The target is a DUF5666 domain-containing protein from Mesorhizobium.

Target sequence: MAREISIGDKVAILATAGKRIEDRVTLHIPTANFPYSIVDPKAKPGDKIRFEGEAVHVDEELDRVTVQVLGRVTVDAATVQMVAKYRRPRGTTPLHQKPI

Starting minibinder: SLKRRLRRALNRYFRDFKALVRSALDQGLISEGYAEFAIGVFSDAVKNERRLIAKGNPSVTLDDLRSYAEYQSQDVRREIAREAAQ

Backbone model:
């Protein structure tokens, strides 16, 4: 089932740990434009690391999504997992009184 | 053009980042191992995006570049704080 990602949705991306120096590891994020790194004393090369964040931009023409996780990360929508669909807040409370 | 602005910004951000790392290293605020690691990560980003821009297929906006440079610079500041706490 193809999931449509919208601005405001909570989504997840899956990174793979790469080169490690001391307590830091590089991250390979499929279809991402930039390499990242994090402090993770236990991650080993090849480990999967999941990040959750809000979708802040959607490029429907290119089918790419920008997620707020390690700063703004832009990836192909097909590589993103839906976590929670954005729900708009409920609106006004109904009026109790009749106007005169 | 957008391609030229992206290439100029990419080069400027990387130059400024290297200066930040070099300054922190020279002041003894970070280790040589971390400095080499941090520059290596950003250098890989620069090499890849330069290739895409040259092909006419830039994959990022100016905002994406700024956010990436900011994240990398914040990582240097976090490392300085970690070293100071030891």
């Amino acid at each position: 089932m193809a999931r449509e990602i919208s601005i405001g949705d909570k989504v997840a991306i899956l990174a793979t740990a790469g080169k490690r120096i001391e307590d830091r590891v590089t991250l390979h994020i499929p279809t991402a434009n930039f390499p990242y790194s994090i402090v993770d004393p236990k991650a080993k090369p090849g480990d999967k690391i999941r990040f959750e964040g809000e979708a802040v931009h959607v490029d429907e023409e290119l089918d790419r999504v920008t997620v707020q996780v390690l700063g703004r990360v832009t990836v192909d929508a097909a590589t993103v997992q839906m976590v929670a669909k954005y729900r708009r807040p409920r609106g006004t409370t109904p009026l109790h009184q009749k106007p005169i | 053009s957008l391609k030229r602005r992206l290439r100029r910004a990419l080069n400027r951000y990387f130059r400024d980042f290297k200066a930040l790392v070099r300054s922190a290293l020279d002041q003894g605020l970070i280790s040589e191992g971390y400095a080499e690691f941090a520059i290596g990560v950003f250098s890989d980003a620069v090499k890849n995006e330069r290739r895409l821009i040259a092909k006419g297929n830039p994959s990022v906006t100016l905002d994406d570049l700024r956010s990436y440079a900011e994240y990398q610079s914040q990582d240097v500041r976090r490392e300085i704080a970690r070293e100071a706490a030891q």

All structures and outcomes here are computed predictions, with no experimental confirmation.

Problem: Binder D75, in helix 3, forms a salt bridge with target R24. Is the D75N variant predicted to bind better than the starting design, our first baseline?

Solution: No, predicted worse. The variant has no reliable pose, but losing the charge that pairs with target R24 is a likely cause. D75 stays.

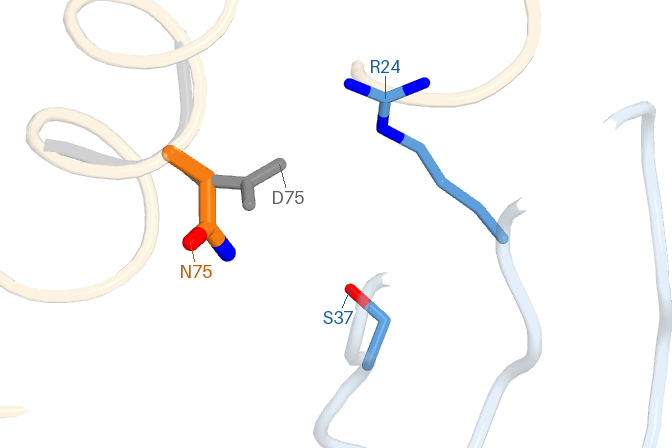
D75N near target R24 and S37, with the old side chain gray, the new one orange and target residues blue. Each close-up shows one of several predicted models, with close polar atoms joined by dashes; only those that persist from model to model count as bonds in the text.

Problem: Binder loop residue P58 makes no consistent target contact. Indicate whether P58R raises, lowers or preserves predicted binding.

Solution: It raises it, and P58R joins the baseline. The arginine forms a salt bridge with target E61, probably adding a useful anchor, while binder E49 gains contact with target F34.

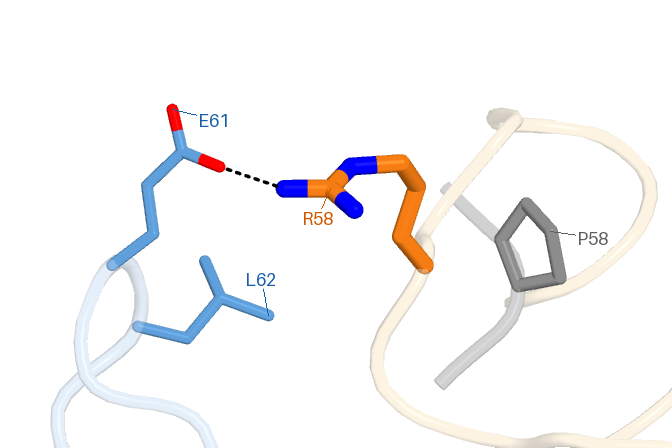
P58R near target E61 and L62, with the old binder superimposed on the new pose.

Problem: Binder D64, in helix 3, grazes target F34, R72 and T74. Is the D64F variant expected to be a stronger binder than the baseline?

Solution: No, it is predicted to be far weaker, and D64 stays. No dependable pose emerges; a bulky, uncharged ring may not suit this partly polar spot.

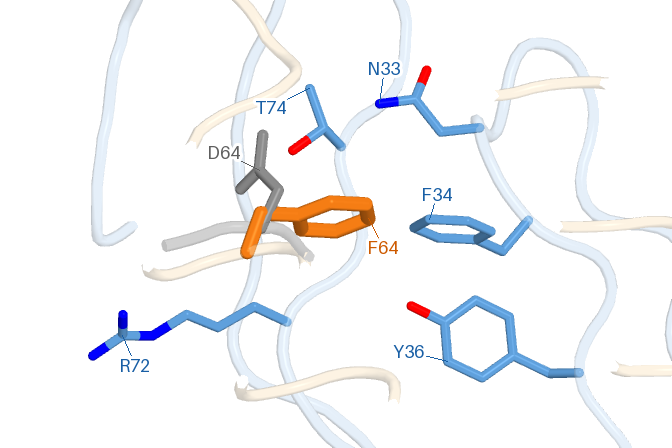
D64F beside target F34, R72 and T74.

Problem: Binder S67, in helix 3, rests against target R72 and hydrogen-bonds to its backbone. Is S67R predicted to bind more tightly or more loosely?

Solution: Neither; it fares about as well, and S67 stays. The arginine sits near the like charge of target R72, while binder F37 gains contact with target V25, possibly compensating.

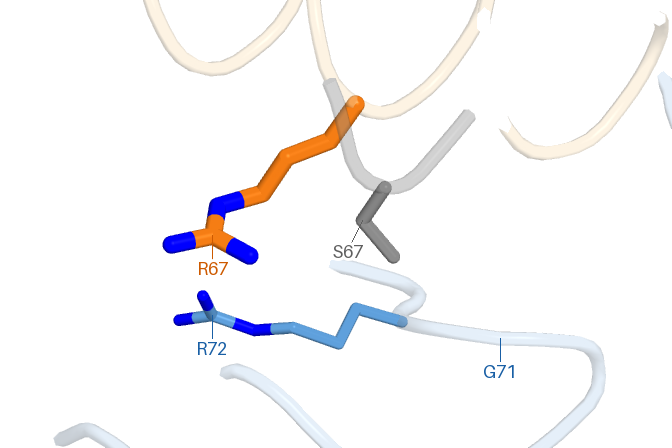
S67R beside target G71 and R72.

Problem: Binder Y68, in helix 3, lies against target F34 and Y36 and hydrogen-bonds to the backbone of P35. Does Y68I do anything to predicted binding?

Solution: Yes, it weakens it greatly and is dropped. The pose is uncertain, but isoleucine lacks the ring and hydroxyl that probably secure this patch.

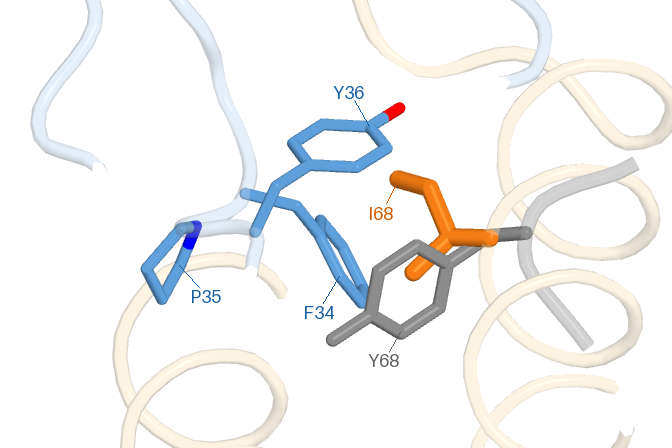
Y68I beside target F34, P35 and Y36.

Problem: Binder F37, in helix 2, contacts target I21, R24, T26 and S37, while binder Y68 meets target F34, P35 and Y36. Is modelled complex formation favoured or disfavoured by F37I with Y68L?

Solution: Strongly disfavoured, and neither is kept. The binder cannot be placed with confidence. Removing two aromatic rings probably costs packing, though this trial cannot divide the blame.

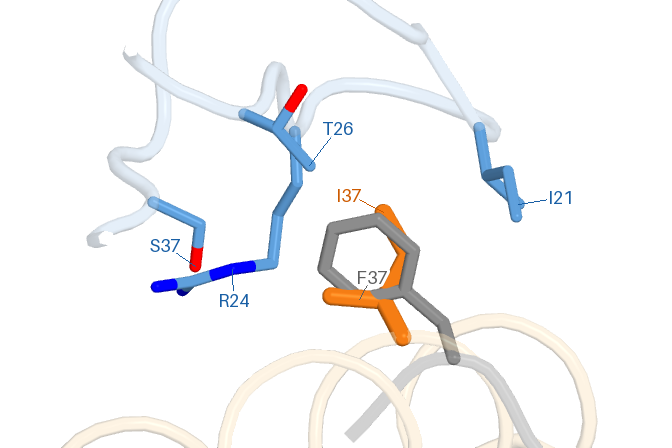
F37I among target I21, R24, T26 and S37.

Problem: Binder loop residue S59 hydrogen-bonds to target N33 through both backbone and side chain, and touches target R64. Is S59H predicted to give the better binder?

Solution: No, predicted comparable, so S59 stays. Histidine retains the backbone bond and the contact with target R64, suggesting that the serine's side-chain bond is dispensable.

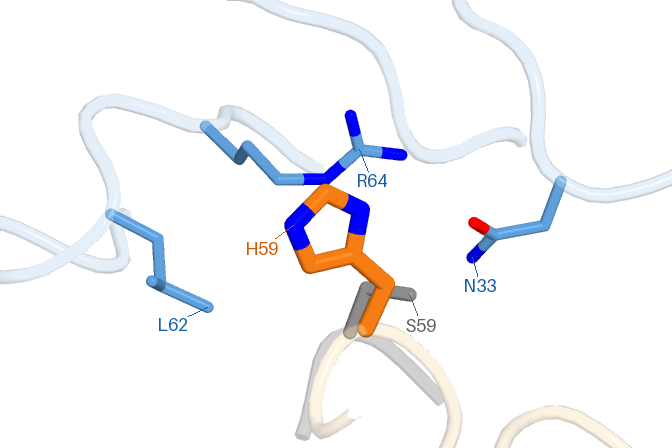
S59H near target N33, L62 and R64.

Problem: Binder V41, in helix 2, touches target P35. Indicate whether V41M raises, lowers or preserves computed binding.

Solution: It raises it, and V41M enters the baseline. Methionine keeps target P35 and also reaches T26, Y36 and S37, so its longer, flexible side chain may cover these strands better.

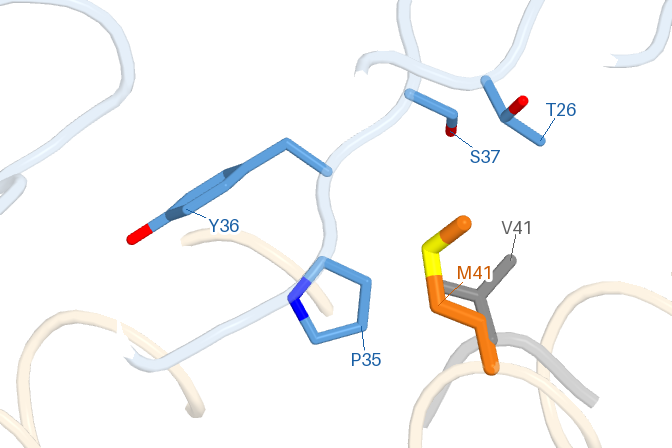
V41M among target T26, P35, Y36 and S37.

Problem: Binder F37 sits against target I21, R24, T26 and S37, and binder R58 pairs with target E61. Are F37Y and R58Y together expected to give a stronger binder?

Solution: No, predicted weaker, and both are dropped. Binder Y37 keeps target I21 and R24 and hydrogen-bonds to S37, but loses T26. Binder Y58 finds no lasting partner, and binder S59 loses its backbone bond to target N33. The missing salt bridge may matter, but either substitution could be responsible.

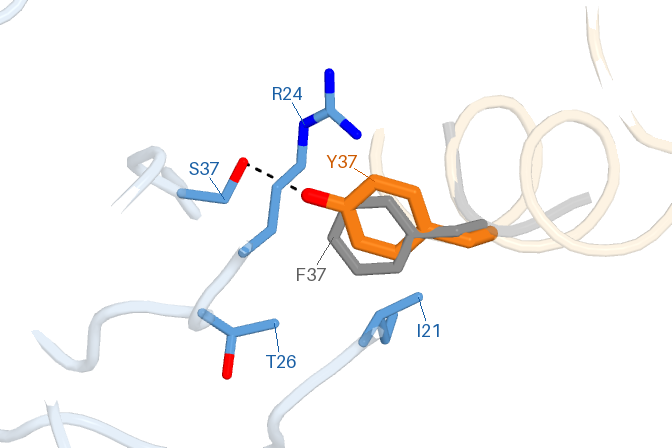
F37Y among target I21, R24, T26 and S37.

Problem: Binder E49, in helix 2, leans on target F34. Should we expect E49N to bind more tightly or more loosely?

Solution: More tightly, by the prediction, and it is carried forward. Asparagine still touches target F34 and adds a hydrogen bond to the backbone of target N33. Binder N48 and L52 also engage that residue, although binder M41 loses target T26. A shorter, neutral amide may let the helix settle against this loop.

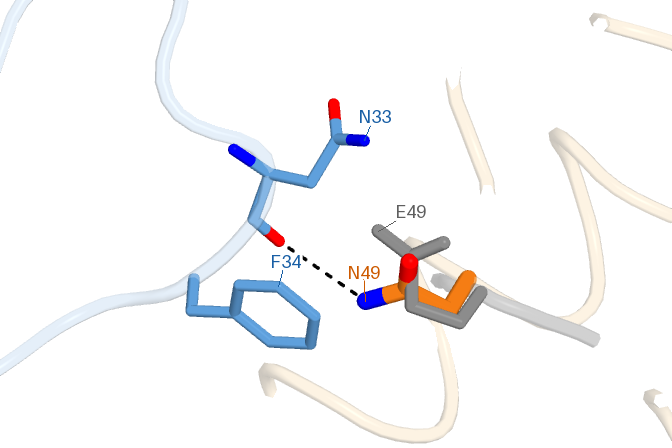
E49N beside target N33 and F34.

Problem: Binder F37 covers target I21, R24, T26 and S37, while binder N49 engages target N33 and F34. Does F37R with N49G change predicted binding at all?

Solution: Yes, it weakens it, and the baseline stands. Arginine keeps only target I21, while glycine loses the hydrogen bond and hardly reaches target F34. Either loss could explain the result.

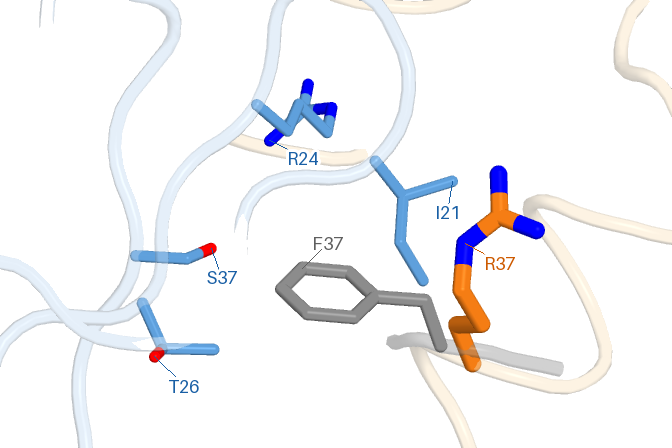
F37R among target I21, R24, T26 and S37.

Problem: Binder S67 hydrogen-bonds to the backbone of target R72. Is computed complex formation favoured or disfavoured by S67M?

Solution: Neither; it is essentially unaffected, and S67 stays. Methionine lies against target R72 without the hydrogen bond. With serine, arginine and methionine faring alike, this position seems tolerant.

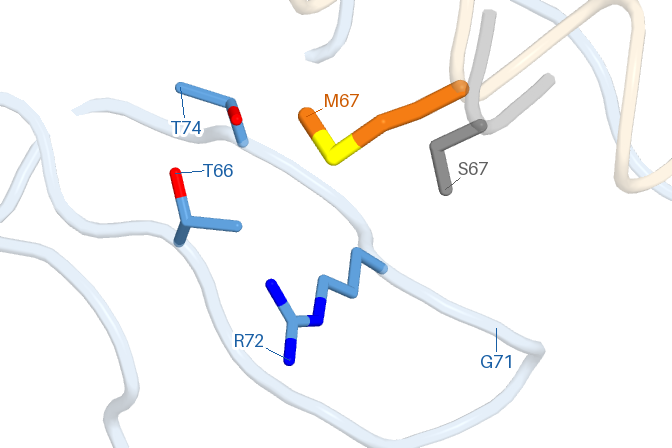
S67M near target G71, R72 and T74.

Problem: Binder M41 contacts target P35, Y36 and S37, while binder E83, in helix 3, has no regular partner. Is M41V with E83R predicted to give the better binder?

Solution: Yes, predicted better, and both enter the baseline. Valine keeps target P35 and Y36. Binder R83 forms a salt bridge with target E22, which also gains a hydrogen bond from binder S31. Reversing the charge beside this acidic loop plausibly helps, but neither substitution is tested alone on this baseline.

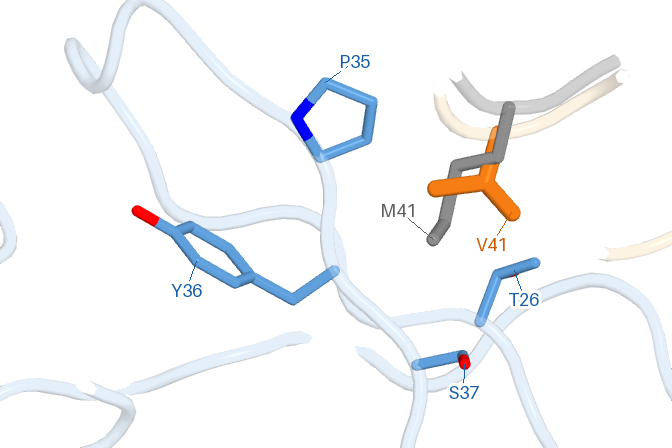
M41V among target T26, P35, Y36 and S37.

Problem: Binder loop residue V60 only brushes target N33. Indicate whether V60H raises, lowers or preserves predicted binding.

Solution: It lowers it sharply, so V60 stays. Histidine's contact is just as light and does not explain the drop. Binder V41, L52 and R58 lose target Y36, N33 and L62, respectively, perhaps reflecting a wider shift.

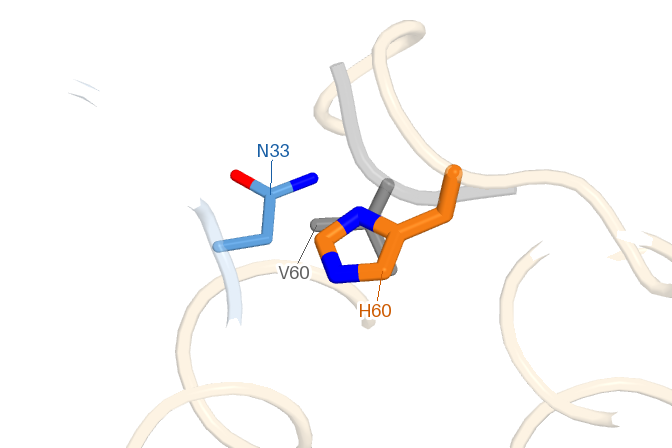
V60H beside target N33.

Problem: Binder Y68 spans target F34 and Y36 and hydrogen-bonds to the P35 backbone. Is the Y68K variant modelled as a stronger binder than the baseline?

Solution: No, it is modelled as far weaker and is dropped. Lysine touches target F34 and hydrogen-bonds to T74, but loses Y36 and P35. Binder F37 also loses target R24 and V25. The new bond apparently cannot replace the tyrosine's interactions.

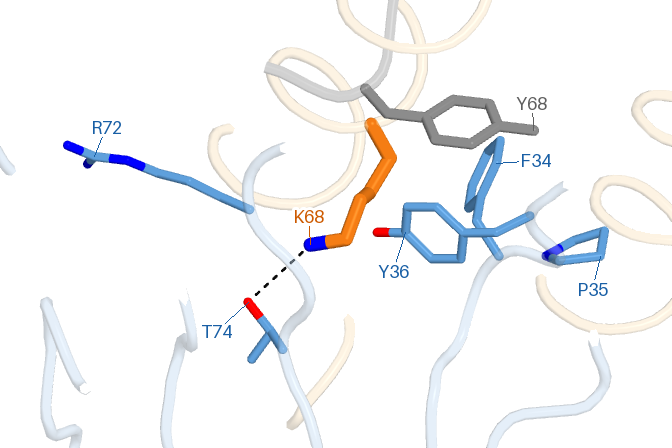
Y68K near target F34, P35, Y36 and T74.

Problem: Binder Y68 has those same contacts with target F34, P35 and Y36. Is Y68M predicted to bind more tightly or more loosely?

Solution: Much more loosely in the prediction, so Y68 stays. Methionine retains only target F34, and new hydrogen bonds from binder Y71 and D75 to target S37 do not compensate. As with isoleucine, hydrophobicity alone seems insufficient.

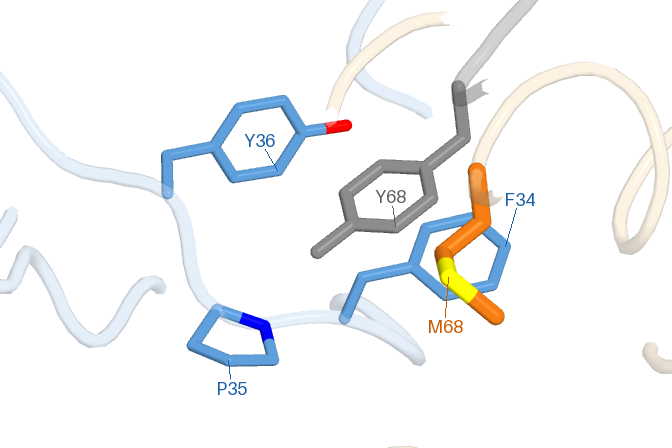
Y68M beside target F34, P35 and Y36.

Problem: In the current baseline, binder D64 touches target F34 and hydrogen-bonds to T74. Does D64F do anything to computed binding in this setting?

Solution: Yes, it again weakens it greatly and is dropped. Phenylalanine touches target F34 but loses T74, and binder S59 loses its backbone bond to target N33 and its contact with R64. The ring may both remove a polar anchor and displace the binder's loop.

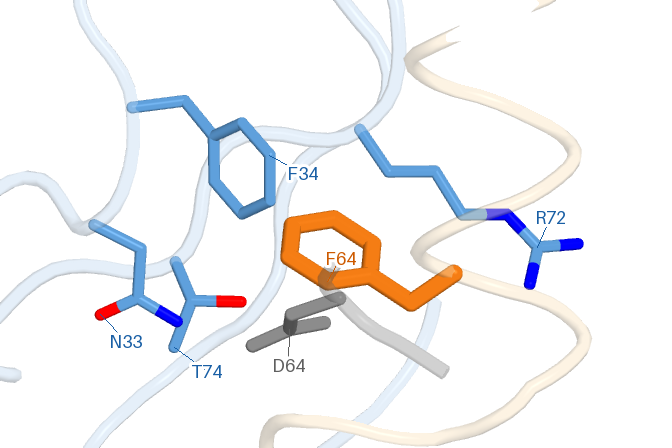
D64F near target N33, F34, R72 and T74.

Problem: Binder loop residue S31 hydrogen-bonds to target E22. Is predicted complex formation favoured or disfavoured by S31K?

Solution: Neither; it is about the same, and S31 stays. Lysine forms no persistent contact despite its complementary charge, suggesting that the serine's bond contributes little.

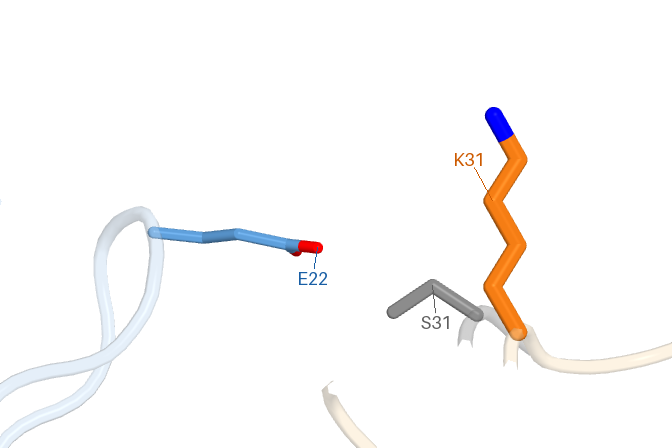
S31K near target E22.

The best design overall carries E49N, P58R and E83R, with position 41 back at valine. It is predicted to bind far better than the start, with a confidently modelled interface.

Final sequence: SLKRRLRRALNRYFRDFKALVRSALDQGLISEGYAEFAIGVFSDAVKNNRRLIAKGNRSVTLDDLRSYAEYQSQDVRREIARRAAQ

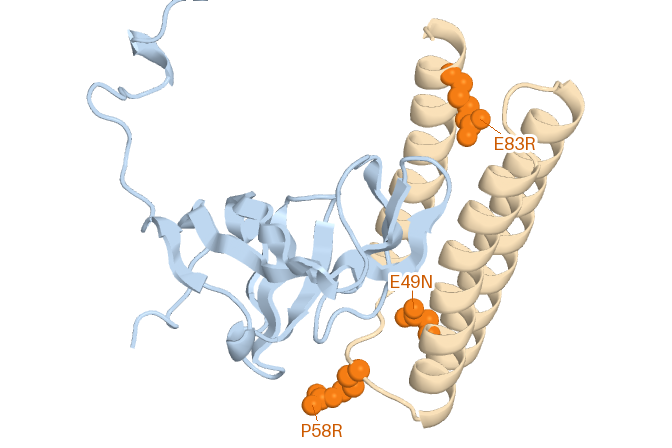
The final complex, with the target pale blue, the binder pale orange and side chains that differ from the start as orange spheres.

The predictions favour aromatic packing at the centre of this interface. Binder position 68 wants tyrosine, which contacts target F34 and Y36 and bonds to the P35 backbone. Phenylalanine at binder position 37 covers the strands around target I21 and T26, although its replacements are tested only alongside other substitutions.

Around that centre, they favour matched charges and compact polar groups: binder D75 against target R24, binder R58 against target E61, binder N49 on the backbone of target N33, binder D64 beside target T74 and, less certainly, binder R83 against target E22. Binder position 41 accommodates valine or methionine, and positions 31, 59 and 67 tolerate the substitutions tried without gain. On the binder, the predictions argue against neutralising D75, replacing Y68 with a nonaromatic side chain, or introducing histidine at 60 or phenylalanine at 64, even where the existing contact looks slight.